# Mutating a nanobody against a Polaribacter plasmid stabilization protein

Target, plasmid stabilization protein from Polaribacter: MRIVWNQNALDSLDKNINHLKKNWSTDVLVNFLDIVDEKVELLKTYPEMGIICEFKPIFRQLVITKHITLFYEVETDEIYLHLFWLNFSDSLELQMLLS

Starting nanobody, numbered sequentially: QVQLVESGGALVQPGGSLRLSCAASGFPVSSGNFRWYRQAPGKEREWVAGMWGRPAFISYEDSVKGRFTISRDDARNTVYLQMNSLKPEDTAVYYCNVNYGSNYWGQGTQVTVSS

All structures and binding changes here are computed predictions, not lab measurements.

## R35Y+W52F+G53P+F57L

Q: Binder R35 and W52 bond to target D34, the G53 backbone bonds to target D37, and F57 nestles against target W5, L13 and L33. Is predicted binding gained or reduced with R35Y+W52F+G53P+F57L?

A: Greatly reduced, with no reliable binding pose. Losing arginine's charge and tryptophan's ring NH may leave target D34 short of partners.

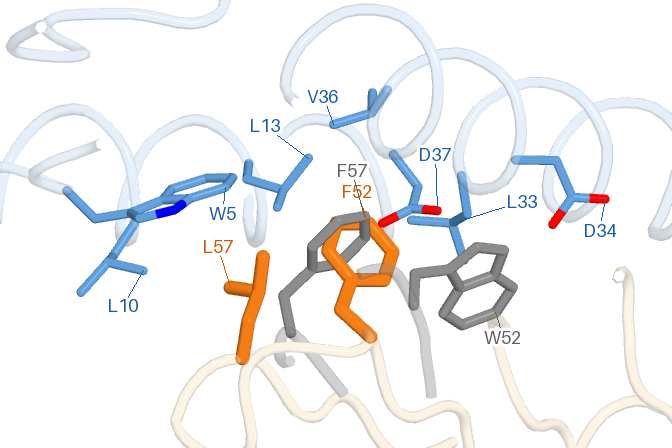
W52F and F57L near target W5, L13, L33 and D34, with old side chains gray, new ones orange and target residues blue. Here and below, any dashes link polar atoms that lie close in one sampled model; the text counts only contacts that most of the models share.

## R54L+F57W+S59F

Q: Binder R54 bonds through its backbone to target K44, F57 covers the hydrophobic patch, and S59 grazes target I17, K21 and L33. Would R54L+F57W+S59F tighten or loosen the modelled grip?

A: Loosen it. Binder F59 meets target I17 and L33, but L54 loses the backbone bond, and W57 gains target L10 while leaving L33, V36 and D37. The bigger rings may unsettle the fit, since binder N99 also loses its bond to target D34.

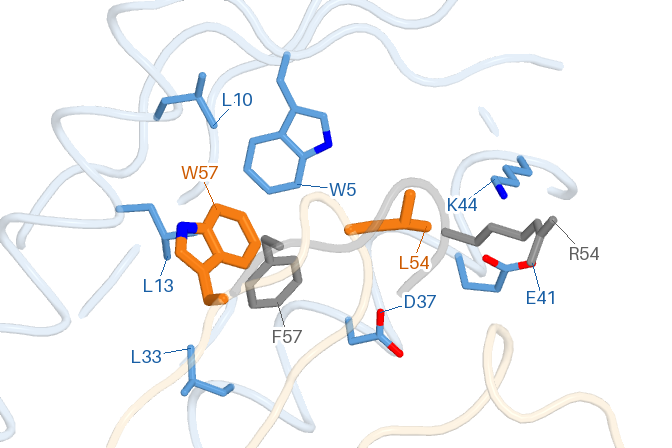
F57W and R54L beside target W5, L10, L13, D37 and K44.

## G53F+R54N+F57Y

Q: Binder G53 and R54 make backbone bonds to target D37 and K44, and F57 contacts mostly nonpolar residues. Does the G53F+R54N+F57Y variant hold on more tightly?

A: Seemingly not; its predicted grip loosens sharply. No dependable pose emerges, so contacts cannot explain why.

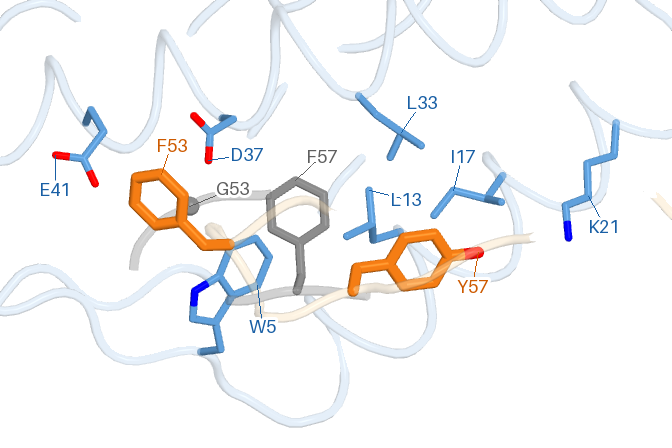
F57Y and G53F with target W5, L13, L33 and D37.

## R54G+A56I+N99R

Q: Binder R54 bonds to target K44, A56 has no lasting contact, and N99 hydrogen-bonds to target D34. Does R54G+A56I+N99R improve recognition?

A: No; predicted recognition is about the same, so the starting nanobody remains the working design. Binder I56 reaches target W5 and R99 forms a salt bridge with target E38, while G54 loses contact. Gains and losses may cancel.

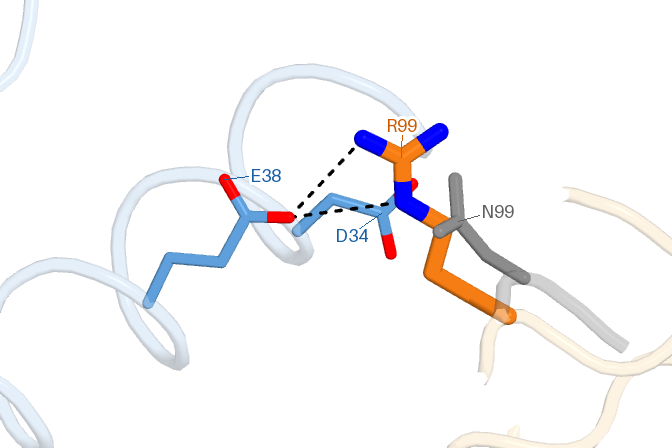
N99R beside target D34 and E38.

## R35N+R54W+S59G+N99S

Q: Binder R35 and N99 engage target D34, R54 bonds to target K44, and S59 brushes target I17. Is the R35N+R54W+S59G+N99S version a better binder than the working design?

A: No, it is predicted to be far poorer and cannot be placed with confidence. Shorter, neutral side chains may no longer hold target D34.

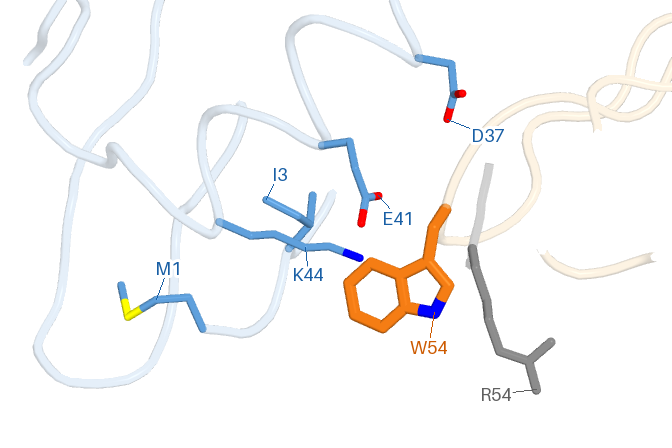
R54W overlaid on the working design's pose, near target I3, E41 and K44.

## N33G+R54S+S59D+N99G

Q: Binder N33, R54 and N99 bond to target D37, K44 and D34 respectively, while S59 skims target K21. Is computed binding gained or reduced with N33G+R54S+S59D+N99G?

A: Much reduced, and the pose is uncertain. Glycine cannot replace either asparagine's side-chain hydrogen bonding, which could contribute.

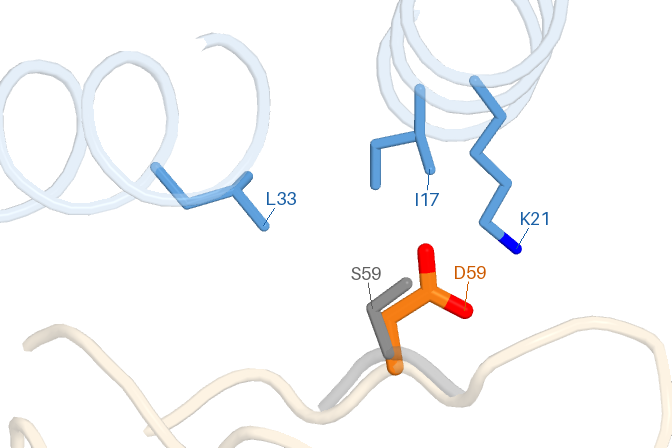
S59D overlaid on the working design's pose, beside target I17, K21 and L33.

## R35P+P55R+F57W+S59Q

Q: Binder R35 pairs with target D34, F57 covers the hydrophobic patch, and P55 and S59 graze target I3 and I17 respectively. Would R35P+P55R+F57W+S59Q tighten or loosen the predicted grip?

A: Loosen it severely, leaving no trustworthy pose. Proline cannot keep the salt bridge and may distort the nanobody's backbone.

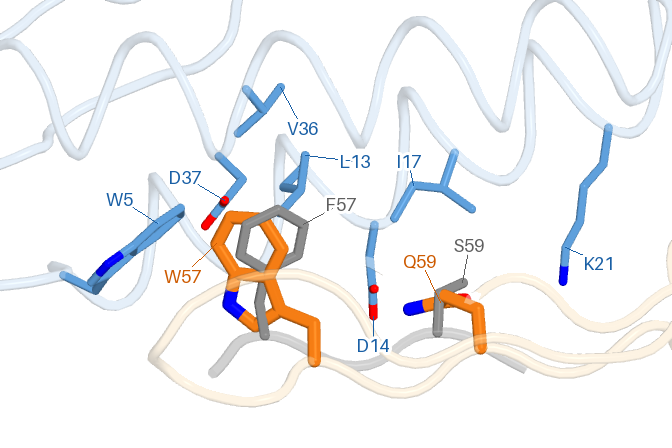
F57W and S59Q near target W5, L13, I17 and K21.

## N33T+W52D+N99A

Q: Binder N33 bonds to target D37, while W52 and N99 bond to target D34. Does the N33T+W52D+N99A variant hold on more tightly?

A: Seemingly not; its modelled grip is far looser, with no clear placement. Aspartate replaces a broad ring with negative charge, which the target's nearby aspartates would probably repel.

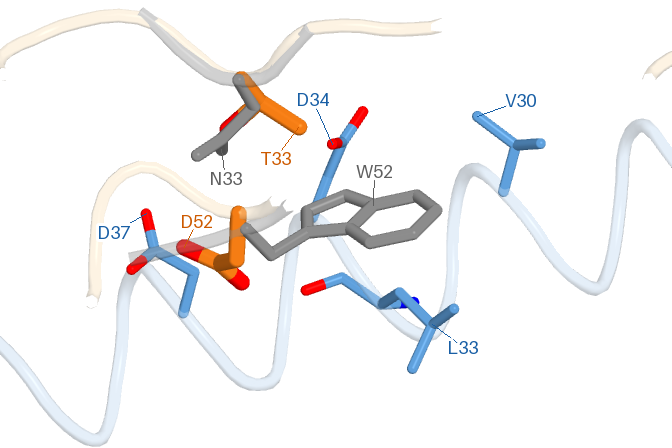
W52D and N33T overlaid on the working design's pose, with target V30, L33, D34 and D37.

## G53L+A56V+F57I+N103Q

Q: Binder G53 offers target D37 a backbone bond, F57 spreads over the hydrophobic patch, and A56 and N103 make no consistent contact. Does G53L+A56V+F57I+N103Q improve recognition?

A: Yes, predicted recognition improves, and this becomes the working design. The pose shifts: binder L53 rests against target W5, V36 and D37, while I57 covers target L13, I17 and L33. Binder R54 gains a salt bridge to target D37, and V56 and Q103 make only glancing contact. Two aliphatic side chains may fit this patch better than one ring, though no mutation is tested alone.

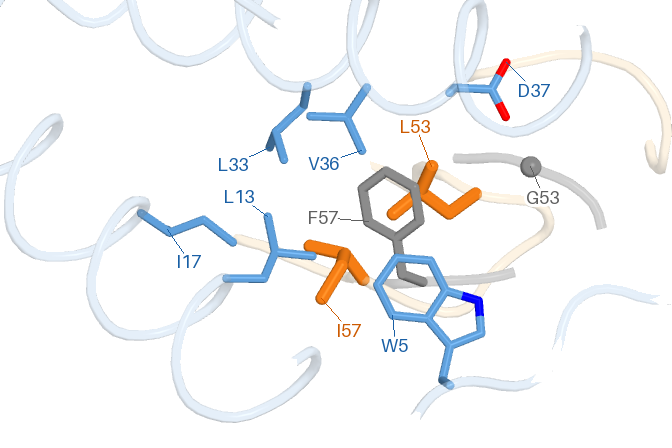
F57I and G53L with target W5, L13, I17, L33, V36 and D37.

## R54G+P55G+N99Y

Q: Binder R54 now pairs with target D37 and E41, P55 has no lasting contact, and N99 bonds to target D34. Is the R54G+P55G+N99Y version a better binder than the working design?

A: Yes, it is predicted to be better, and these mutations carry forward. Binder Y99 lies against target D34, N33 switches its hydrogen bond from target D37 to D34, and L53 trades target V36 for V40. The salt bridges at binder position 54 vanish, so the contacts do not readily explain the gain. Perhaps the glycines let the loop settle more comfortably.

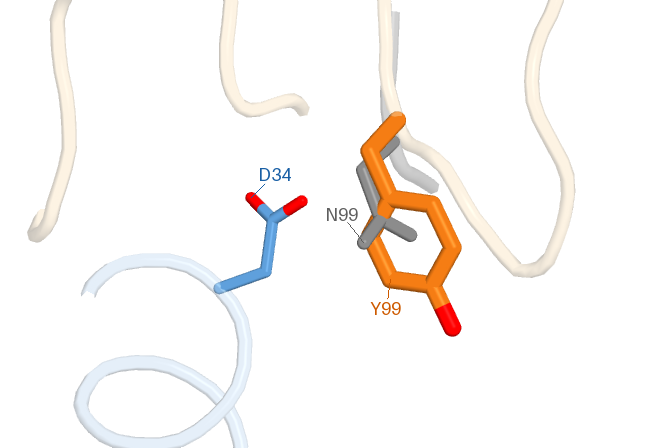
N99Y beside target D34.

## G54V+I57L+S59R+Y99I

Q: Binder I57 contacts target L13 and L33, Y99 leans on target D34, and G54 and S59 touch only lightly. Is predicted binding gained or reduced with G54V+I57L+S59R+Y99I?

A: Greatly reduced, despite a salt bridge from binder R59 to target D14. Binder I99 merely grazes target D34, and W52 loses its packing there, so a looser fit along that helix may be responsible.

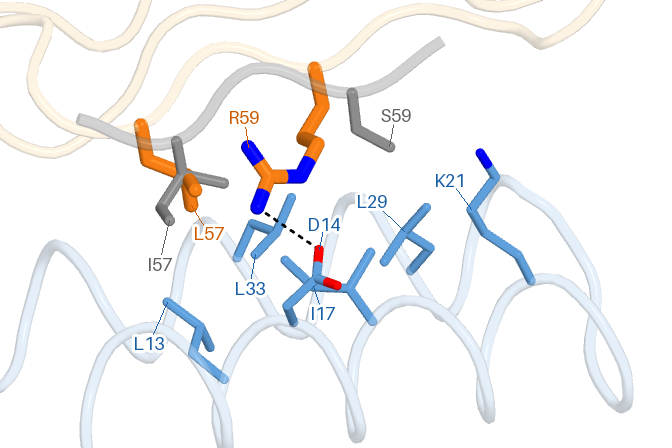
I57L and S59R near target L13, D14, I17 and L33.

## W52F+L53G+I57F+Y99L

Q: Binder W52 and Y99 meet target D34, while L53 and I57 share the hydrophobic patch. Would W52F+L53G+I57F+Y99L tighten or loosen the modelled grip?

A: Loosen it greatly, with no convincing pose. Phenylalanine lacks tryptophan's hydrogen-bond donor and glycine lacks leucine's bulk, both plausible costs.

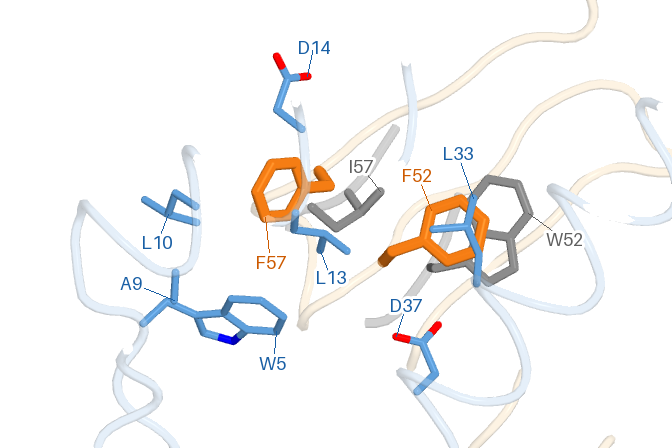
I57F and W52F near target W5, L13, L33 and D37.

## W52Y+L53G+G54R+I57F

Q: Binder W52 bonds to target D34, L53 contacts target W5 and V40, G54 brushes target D37, and I57 meets target L13. Does the W52Y+L53G+G54R+I57F variant hold on more tightly?

A: Seemingly not; its expected grip is far weaker and its placement unresolved. As in the previous variant, undoing the binder's L53 and I57 pair while replacing W52 may remove too much packing.

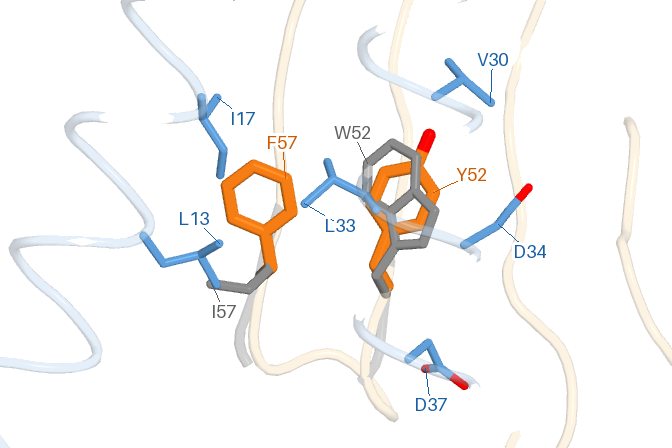
W52Y and I57F overlaid on the working design's pose, with target L13, V30, L33 and D34.

## N33G+L53D+Y99H

Q: Binder N33 and Y99 contact target D34, and L53 sits against target W5, D37 and V40. Does N33G+L53D+Y99H improve recognition?

A: No, predicted recognition worsens. Binder D53 and H99 hydrogen-bond to target W5 and E38 respectively, but D53 brings negative charge close to target D37, and G33 loses the bond to target D34. These costs probably outweigh the new bonds.

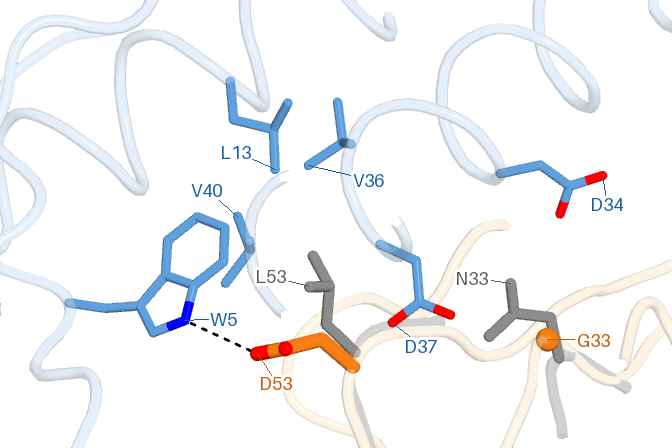
L53D and N33G near target W5, D34, D37 and V40.

## N33R+L53Y+S59D+Y99R

Q: Binder N33 and Y99 engage target D34, L53 spans target W5, D37 and V40, and S59 skims target K21. Is the N33R+L53Y+S59D+Y99R version a better binder than the working design?

A: No, it is predicted to be poorer. Binder R33, D59 and R99 form salt bridges with target D37, K21 and D34 respectively, and Y53 hydrogen-bonds to target E41. These contacts do not explain the decline, though stripping water from charged groups can be costly.

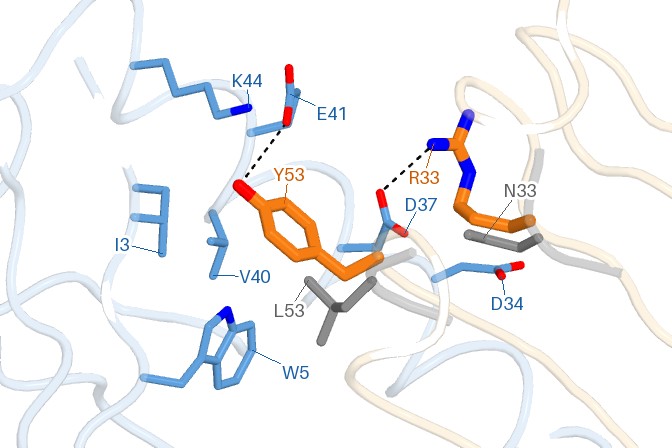
L53Y and N33R near target I3, W5, D37, V40 and E41.

## N33R+W52Y+S59W

Q: Binder N33 and W52 bond to target D34, W52 also covers target V30 and L33, and S59 grazes target I17. Is computed binding gained or reduced with N33R+W52Y+S59W?

A: Sharply reduced. Binder R33 pairs with target D34 and D37, and W59 spreads over target D14, I17, N18 and K21, but Y52 retains only target L33. The additions apparently cannot make up for packing lost at binder positions 52, 57 and 99.

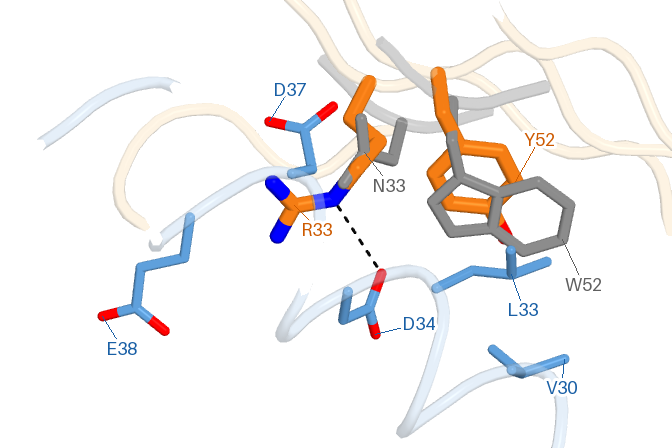
W52Y and N33R with target V30, L33, D34 and D37.

## What this target wants

The best design carries G53L+R54G+P55G+A56V+F57I+N99Y+N103Q. It is predicted to bind far better than the start, with moderate confidence in its modelled interface.

Final nanobody: QVQLVESGGALVQPGGSLRLSCAASGFPVSSGNFRWYRQAPGKEREWVAGMWLGGVIISYEDSVKGRFTISRDDARNTVYLQMNSLKPEDTAVYYCNVYYGSQYWGQGTQVTVSS

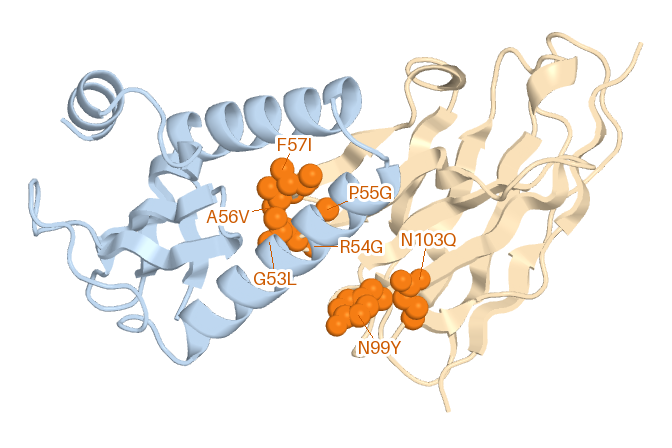
The final complex, with the target pale blue, the binder pale orange and the mutated side chains as orange spheres.

The predictions favor hydrogen-bond donors and close packing around the target's acidic D34 and D37. Binder N33, R35 and W52 all bond to target D34, with Y99 resting alongside. Every variant replacing R35 or W52 fares far worse, although each also carries other mutations.

For the hydrophobic patch of target W5, L13, L33 and V40, the predictions favor aliphatic side chains at binder L53, V56 and I57, linked by glycines. The binder's framework contributes too: W47 covers target T26, L29 and V30, while Y60 and D62 bond to target K21.

They disfavor negative charge near the target's aspartates, and every variant replacing the binder's small, polar N33 or S59 loses ground. Extra salt bridges alone are a poor guide to predicted binding, especially when packing around target L33 and D34 is given up.